# Mutational analysis of a minibinder against a Panacea domain-containing protein

The target is a Panacea domain-containing protein from Rothia mucilaginosa.

Target sequence: MSTSSNIKCGSVEIEDTGLHIEDIALYVLKLLSPSEEEVSSMKLQKICFYIQGWFIAKNKCELFENDFQAWRLGPVSPRLYEMHAGRVVISLEDNIIRGNTEKLSDSNKSFIESIVAIYGRYTGLQLSDLSHSQDPWINARNGIPDGLPSRNEITTESMERYFSKFLK

Starting minibinder sequence: QSKIEKILDKAAQKVMDEDYKGPKPSEKDIKAHKLLLKMMRIFNKKQDDIDWGKVDKLMAKLLGKN

In silico complex, binder last:
Amino acid sequence: MSTSSNIKCGSVEIEDTGLHIEDIALYVLKLLSPSEEEVSSMKLQKICFYIQGWFIAKNKCELFENDFQAWRLGPVSPRLYEMHAGRVVISLEDNIIRGNTEKLSDSNKSFIESIVAIYGRYTGLQLSDLSHSQDPWINARNGIPDGLPSRNEITTESMERYFSKFLK
Amino acid sequence: QSKIEKILDKAAQKVMDEDYKGPKPSEKDIKAHKLLLKMMRIFNKKQDDIDWGKVDKLMAKLLGKN
């Protein structure tokens, strides 16, 4: 049984939504699998980051509990990373992303499909490079040089502030 | 997937595993990371010169209906 998931909606925290990053990540893998036998673990991480960022901007709520950190190669969720650590690529058949896509509403699925339709054509290397140019990662790095690691949080507020600029 | 892309993916995964496990990088590791970033940028530009501003606008259009 998964631990409870709490999400932020503005200043309010909503208890026990039941969604974790692995639920979204598994759906992303299902969407990519017809055209990619193996998906880069970096690509999976970055697409989940952009799903959350645009979801927060549109809905003023997290889709799933946020734990992204400003690692050297861009945003990474340690929760998701635990499932794929050491793997360069992931296939759906590996069964290592332990999520449940049945938790996702039709609205959730449609939103995720929209993000993947745009970002899914890019490589993890391209998405990592993109993330280095954007405020959420830059600001969370807080001046730490490129070659030094950090586990600084990329906050829901910083993601909302950045991605909301494009919606109007 | 090209052979160069696979090499870069493997190098990137090693960096992320180091970030995950937590050992402090040596000076040699820091220099290797800076080289990796340079190689990634060169490779990415040769693959496609992506206009990320257009991507942001497309996403906004797709999601930002009023």
């Amino acid at each position: 049984m998964s631990t409870s998931s709490n999400i932020k909606c503005g200043s309010v925290e909503i208890e026990d939504t039941g969604l974790h990053i692995e639920d979204i990540a598994l759906y992303v893998l299902k969407l990519l699998s017809p055209s990619e036998e193996e998906v880069s673990s970096m690509k999976l991480q970055k697409i989940c980051f952009y799903i959350q960022g645009w979801f927060i901007a549109k809905n003023k709520c997290e889709l799933f509990e946020n734990d992204f950190q400003a690692w050297r190669l861009g945003p990474v969720s340690p929760r998701l990373y635990e499932m794929h650590a050491g793997r360069v690529v992931i296939s759906l058949e590996d069964n290592i992303i332990r999520g449940n896509t049945e938790k996702l509403s039709d609205s959730n699925k449609s939103f995720i499909e929209s993000i993947v339709a745009i970002y899914g054509r890019y490589t993890g290397l391209q998405l990592s490079d993109l993330s280095h140019s954007q405020d959420p990662w830059i600001n969370a790095r807080n001046g730490i040089p490129d070659g030094l690691p950090s586990r600084n949080e990329i906050t829901t507020e910083s993601m909302e502030r950045y991605f909301s600029k494009f919606l109007k | 997937q090209s052979k160069i892309e696979k090499i870069l993916d493997k190098a990137a995964q090693k960096v992320m595993d180091e970030d995950y496990k937590g050992p402090k990088p040596s000076e040699k590791d820091i220099k290797a990371h800076k080289l990796l970033l340079k190689m990634m940028r060169i490779f990415n530009k040769k693959q496609d010169d992506i206009d990320w501003g257009k991507v942001d606008k497309l996403m906004a259009k797709l999601l930002g209906k009023n």

All structures and binding outcomes here are computational predictions, and none has been measured.

## 1. Leu8Val and Trp52Thr

With Leu8Val and Trp52Thr, the design ranks lower than the starting sequence, which remains the parent. In helix 1, Val8 keeps leucine's contact with target Leu125. In helix 3, Thr52 retains target Leu130 but loses Tyr122 and Gln126, while binder Ile50 and Val55 gain contacts nearby. These changes do not establish which mutation is responsible.

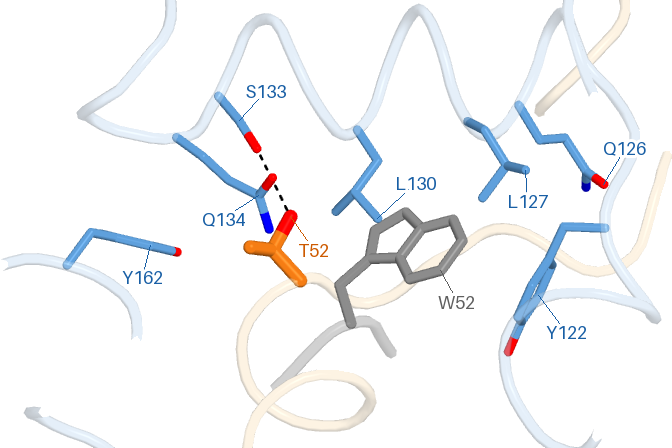
Trp52Thr near target Tyr122, Gln126 and Leu130, with the old side chain gray, the new one orange and target residues blue. Here and below, any dashes link polar atoms that lie close in one sampled model; a bond that most other predictions lack is treated as absent in the text.

## 2. Ala12Tyr, Met16His and Ile50Thr

Combining Ala12Tyr, Met16His and Ile50Thr ranks far lower, and no reliable complex is predicted. In the parent sequence, Met16 rests against target Met42, Trp71 and Tyr81, with Ala12 one helical turn away, and loop residue Ile50 meets target Tyr122 and Gln126. A bulky tyrosine and a polar histidine may fit poorly on the hydrophobic face of helix 1.

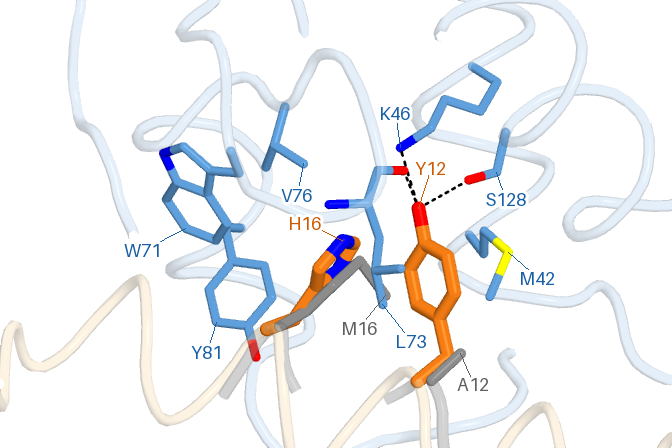
Met16His and Ala12Tyr beside target Met42, Trp71, Leu73 and Tyr81.

## 3. Ala12Gln, Met16Arg and Gly64Pro

The design carrying Ala12Gln, Met16Arg and Gly64Pro also ranks far lower and cannot be placed with confidence. Glutamine and arginine would bring polar and charged groups against the target patch around Met42, probably at a desolvation cost. Gly64 has no stable target contact, but proline could distort the end of helix 3.

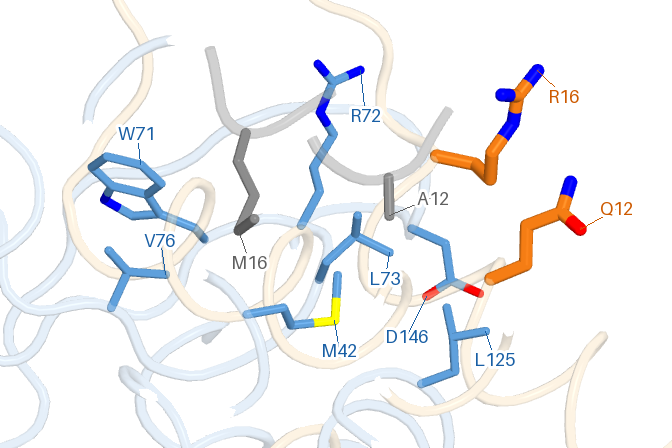
Met16Arg and Ala12Gln overlaid on the parent pose, near target Met42, Trp71 and Leu73.

## 4. Tyr20Trp, Lys21Arg and Trp52Pro

Tyr20Trp, Lys21Arg and Trp52Pro together rank higher, and all three enter the parent sequence. In helix 1, Trp20 keeps tyrosine's packing against target Trp71, Tyr81 and Glu82 and exchanges Ala85 for Pro78. Arg21, like lysine, only grazes target Arg151. Pro52 retains only target Leu130, while binder Ile50 extends to target Leu127 and Leu130. The broader indole plausibly suits the aromatic patch, although its effect is not isolated.

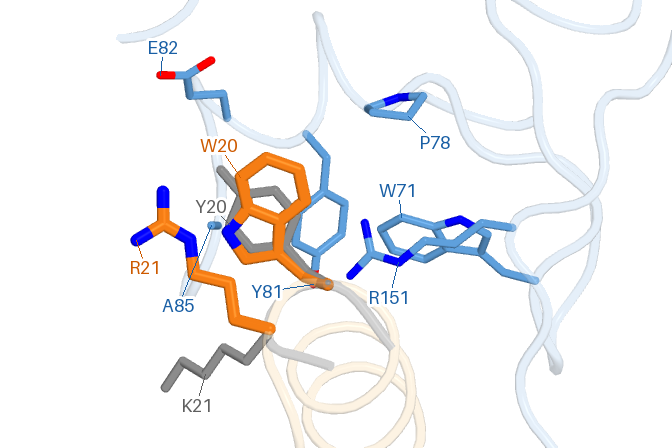
Tyr20Trp and Lys21Arg with target Trp71, Pro78, Tyr81 and Arg151.

## 5. Asp17Leu, Asp19Phe and Ala60Phe

Introducing Asp17Leu, Asp19Phe and Ala60Phe gives a much lower rank and no dependable pose. The helix 1 mutations remove carboxylates: Asp17 hydrogen-bonds to target Tyr81 and the Gly86 backbone, and Asp19 forms a salt bridge with target Arg72. Hydrophobic side chains cannot replace those bonds, a likely cause, though Phe60 might also crowd target Phe166.

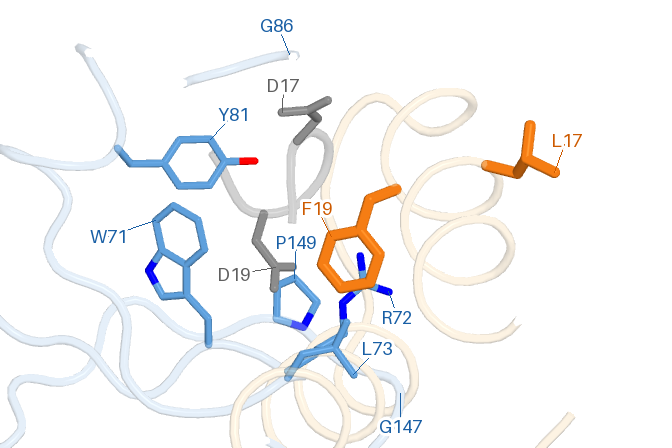
Asp19Phe and Asp17Leu overlaid on the parent pose, near target Arg72, Tyr81 and Gly86.

## 6. Trp20Thr, Ile50Phe and Pro52Gln

The Trp20Thr, Ile50Phe and Pro52Gln design ranks far below the parent sequence. Thr20 no longer reaches target Pro78 or Glu82, and binder Gln13 and the Asp17 backbone lose hydrogen bonds to target Tyr81. Phe50 gives up target Leu127, while Gln52 adds a bond to the target's Asp129 backbone. A large ring at position 20 may help seat helix 1.

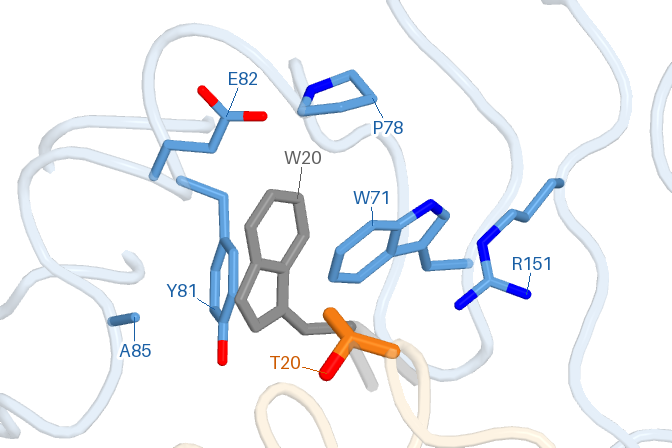
Trp20Thr among target Trp71, Pro78, Tyr81 and Glu82.

## 7. Glu5Lys, Ala12Pro and Arg21Glu

With Glu5Lys, Ala12Pro and Arg21Glu, the rank is lower. Binder positions 5 and 21 have at most marginal target contact before or after, whereas position 12 moves from target Met42 to Leu125. Proline lacks a backbone amide hydrogen and may disturb the middle of helix 1, but the charge reversals could also contribute.

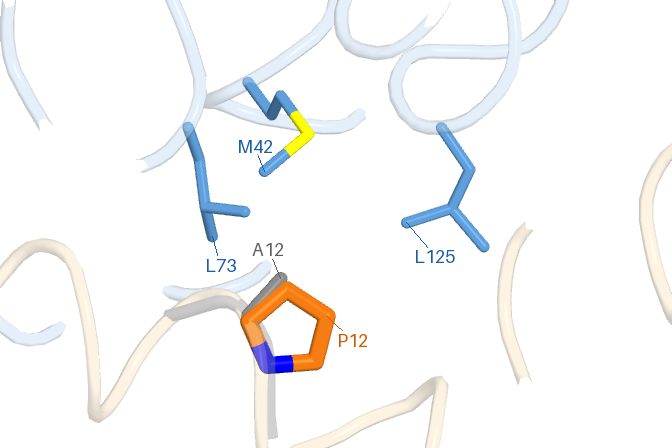
Ala12Pro near target Met42, Leu73 and Leu125.

## 8. His33Asp, Val55Ile and Asp56Lys

His33Asp, Val55Ile and Asp56Lys produce a lower-ranking design. In helix 2, Asp33 forms a salt bridge with target Arg72, replacing histidine's packing and its bond to the target's Asp146 backbone. Ile55 keeps valine's partners, and Lys56 loses a hydrogen bond to target Tyr162. The cost may come from that loss or from placing a carboxylate near target Asp146.

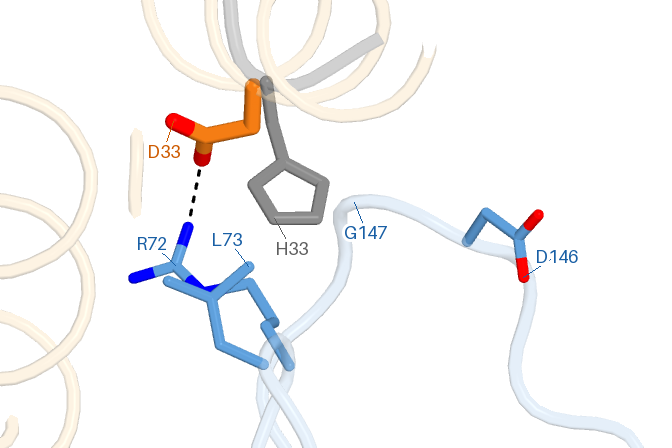
His33Asp with target Arg72, Leu73, Asp146 and Gly147.

## 9. Leu36Ser, Met40Leu and Arg41Glu

Mutating helix 2 with Leu36Ser, Met40Leu and Arg41Glu lowers the rank sharply and leaves the pose uncertain. In the parent sequence, Leu36 brushes target Leu73, Met40 spans target Leu73 and Leu125, and Arg41 pairs with target Asp129. Glutamate would turn that attraction into repulsion, and the other mutations may loosen the hydrophobic packing.

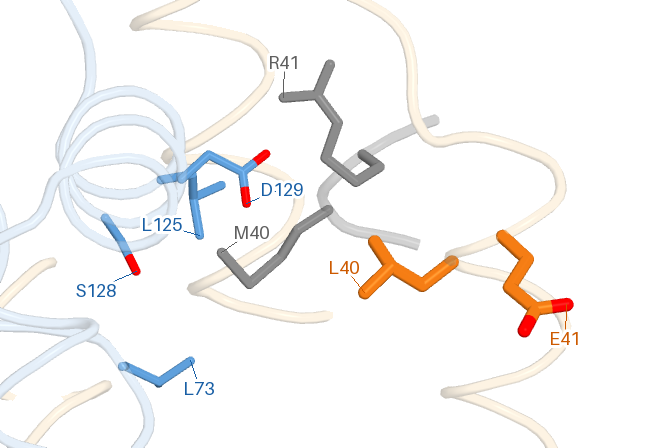
Met40Leu and Arg41Glu overlaid on the parent pose, near target Leu73, Leu125 and Asp129.

## 10. Ala12Ser, Asp19Arg and Asn44Ala

Ala12Ser, Asp19Arg and Asn44Ala rank far lower, again without a credible complex. Arg19 would face target Arg72 with a like charge, Ala44 cannot reproduce asparagine's hydrogen bonds to target Leu125 and Asp129, and Ser12 puts a hydroxyl beside target Met42. Any of these could account for the result.

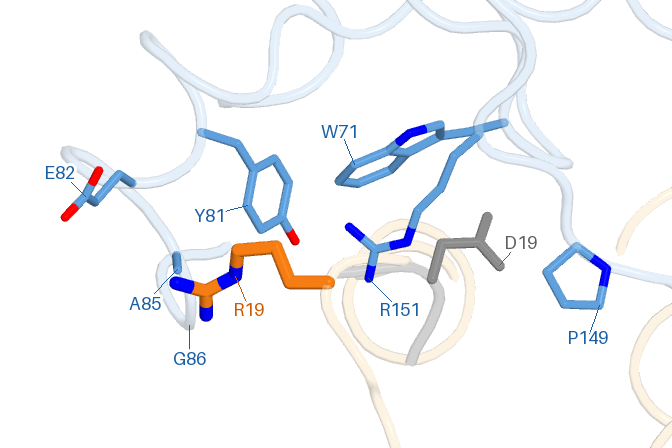
Asp19Arg overlaid on the parent pose, near target Trp71, Tyr81 and Arg151.

## 11. Leu8Ala and Gln13His

Pairing Leu8Ala with Gln13His ranks much lower. Ala8 scarcely reaches target Leu125. His13 still lies against target Arg87 and Val88, but exchanges hydrogen bonds to Ser41 and Tyr81 for bonding to the Arg87 backbone. Binder Asp17 also loses bonds to target Tyr81 and Gly86, suggesting an interdependent polar network.

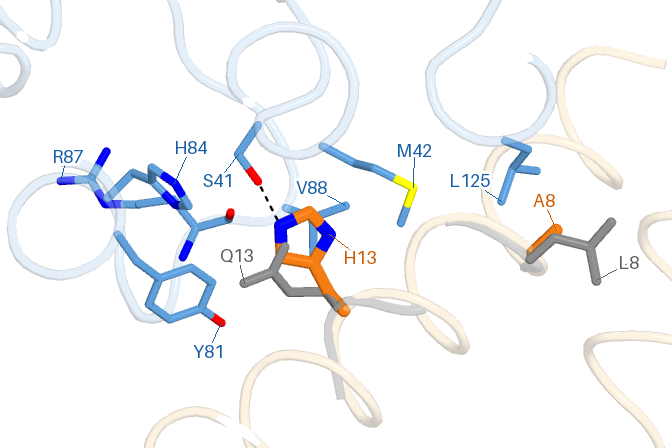
Gln13His and Leu8Ala with target Ser41, Tyr81, Arg87 and Leu125.

## 12. Met16Phe, Asn44His and Val55Phe

The design with Met16Phe, Asn44His and Val55Phe ranks far lower. Packing at the aromatic mutations expands, as Phe16 adds target Val76 and Phe55 adds target Ile118 and Leu130. His44 bonds to the target's Gln126 backbone instead of Leu125 and Asp129, and binder Ile50 and Leu62 lose contacts. The larger rings may touch more of the surface while fitting it less well.

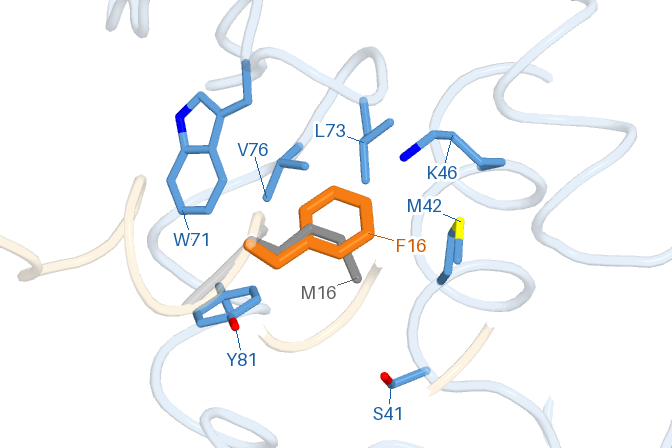
Met16Phe among target Met42, Trp71, Leu73, Val76 and Tyr81.

## 13. Ile50Thr and Asp56Glu

Ile50Thr with Asp56Glu leaves the rank essentially unchanged, and neither is kept. Thr50 only skims target Tyr122, Gln126 and Leu130, where isoleucine packs. The longer Glu56 adds packing against target Trp54 and Tyr162 and a hydrogen bond to Gln134. A gain in helix 3 may offset a loss in the loop, or both may matter little.

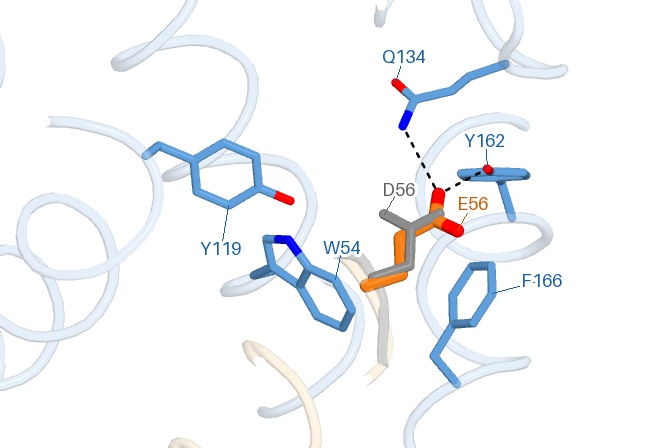
Asp56Glu with target Trp54, Gln134, Tyr162 and Phe166.

## 14. His33Ala and Asp51Asn

With His33Ala and Asp51Asn, the design ranks higher and becomes the parent sequence. Ala33 keeps only target Arg72, and loop position 51 has no persistent target contact in either form. Elsewhere, binder Trp20, Lys34 and Asp56 gain packing against target Ala85, Gly147 and Tyr162, respectively. A small, neutral, helix-favoring alanine may let helix 2 settle, but Asn51 could also contribute.

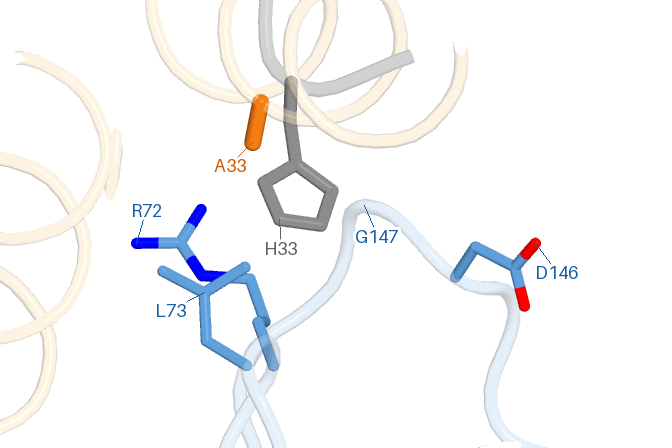
His33Ala with target Arg72, Leu73, Asp146 and Gly147.

## 15. Asp9Leu, Lys45Ala and Ile50Phe

A far lower rank follows Asp9Leu, Lys45Ala and Ile50Phe. In helix 1, Leu9 packs against target Met42, Val88 and Leu125, where aspartate makes little contact. The binder shifts, and its Leu8, Ala12 and Gln13 lose contacts with target Leu125, Met42 and Ser41, respectively. Phe50 again loses target Leu127, and position 45 stays off the interface. The new packing may compete with the original seating of helix 1.

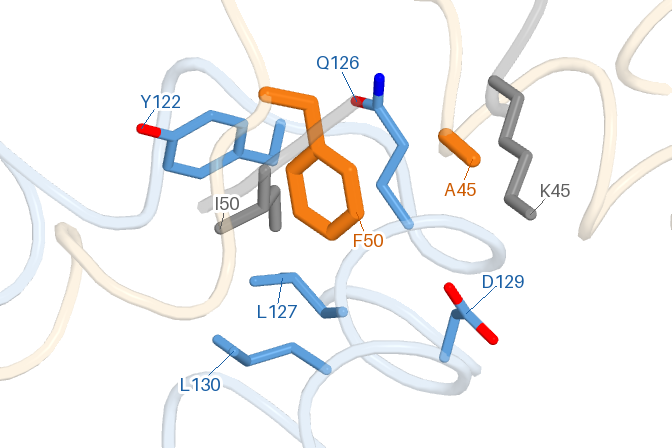
Ile50Phe and Lys45Ala, shown with target Tyr122, Gln126, Leu127 and Leu130.

## 16. Glu5Asp, Phe43Leu and Val55Ala

Glu5Asp, Phe43Leu and Val55Ala rank lower than the parent sequence. Position 5 remains peripheral, but Leu43 in helix 2 loses the ring's contact with target Leu125, and Ala55 keeps target Tyr119 while losing Tyr122. Reduced hydrophobic coverage is a plausible cause.

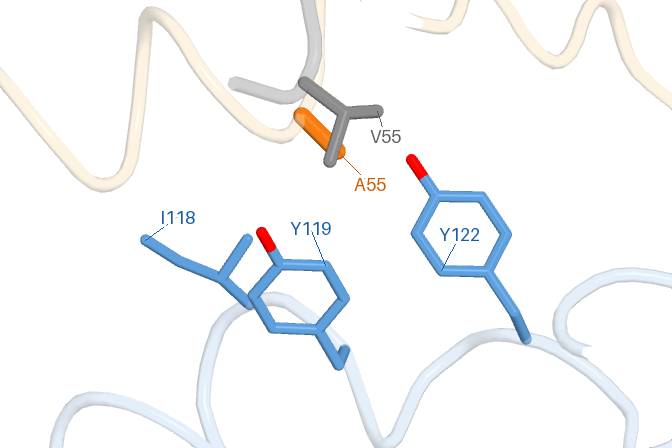
Val55Ala beside target Ile118, Tyr119 and Tyr122.

## 17. Gln1Arg and Asp9Leu

The Gln1Arg and Asp9Leu design ranks far lower. Arg1 makes no stable contact, and Leu9 only brushes target Met42, Val88 and Leu125. The binder nevertheless shifts as in design 15, with the same losses at Leu8, Ala12 and Gln13 and a new salt bridge from its Lys6 to target Glu38. The shared Asp9Leu is the probable cause.

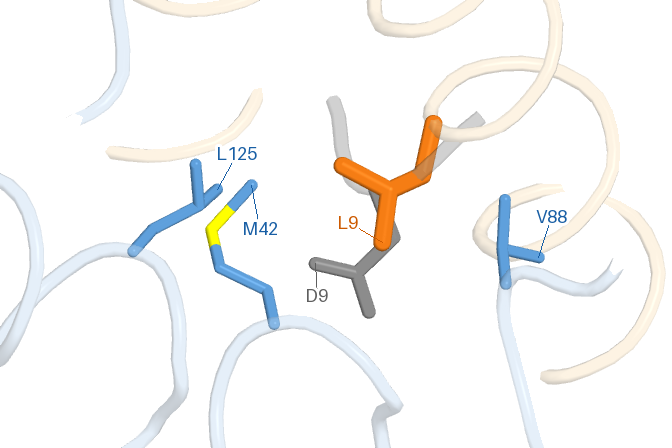
Asp9Leu near target Met42, Val88 and Leu125.

## 18. Gln1Arg and Ile30Val

Gln1Arg with Ile30Val ranks about level with the parent sequence, which is retained. In helix 2, Val30 preserves packing against target Gly147 and Leu148, and Arg1 lightly touches target Val89. The apparent tolerance of Gln1Arg further implicates Asp9Leu in design 17.

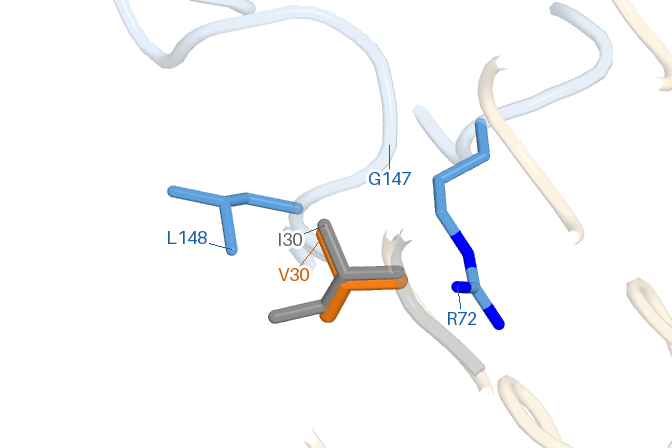
Ile30Val with target Arg72, Gly147 and Leu148.

## Final design and predicted preferences

Design 14 is the best overall and ranks higher than the start, carrying Tyr20Trp, Lys21Arg, His33Ala, Asp51Asn and Trp52Pro.

Final sequence: QSKIEKILDKAAQKVMDEDWRGPKPSEKDIKAAKLLLKMMRIFNKKQDDINPGKVDKLMAKLLGKN

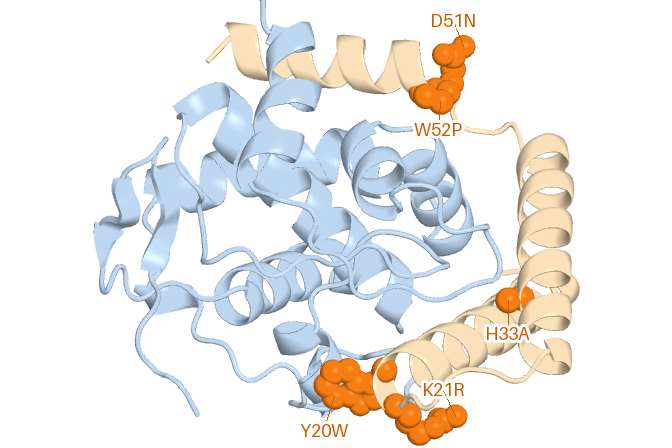
The final complex, with the target pale blue, the binder pale orange and side chains that differ from the start as orange spheres.

Because mutations come in groups, preferences at single positions are inferences. In helix 1, the predictions favor a small Ala12, a flexible hydrophobic Met16 and a large aromatic at position 20 against the target patch of Met42, Trp71 and Tyr81. Polar side chains border this patch: binder Gln13 and Asp17 hydrogen-bond to target Tyr81, and binder Asp19 pairs with target Arg72.

Target Leu73 and Leu125 appear best covered by hydrophobic binder residues such as Leu8, Met40 and Phe43. Helix 2 is favored with alanine at 33, a positive charge at 41 facing target Asp129, and asparagine at 44. In helix 3, a medium-sized hydrophobic residue at 55 suits target Tyr119 and Tyr122, and an acidic residue at 56 suits target Tyr162. Binder Met59 and Leu63 cover target Trp54, but their importance is untested.

The predictions disfavor designs with polar or bulky replacements at binder positions 12 and 16, proline within helix 1, charge reversal at 19 or 41, or leucine at 9. Added contacts alone do not raise the rank, and the favored designs preserve the seating and polar network of helix 1.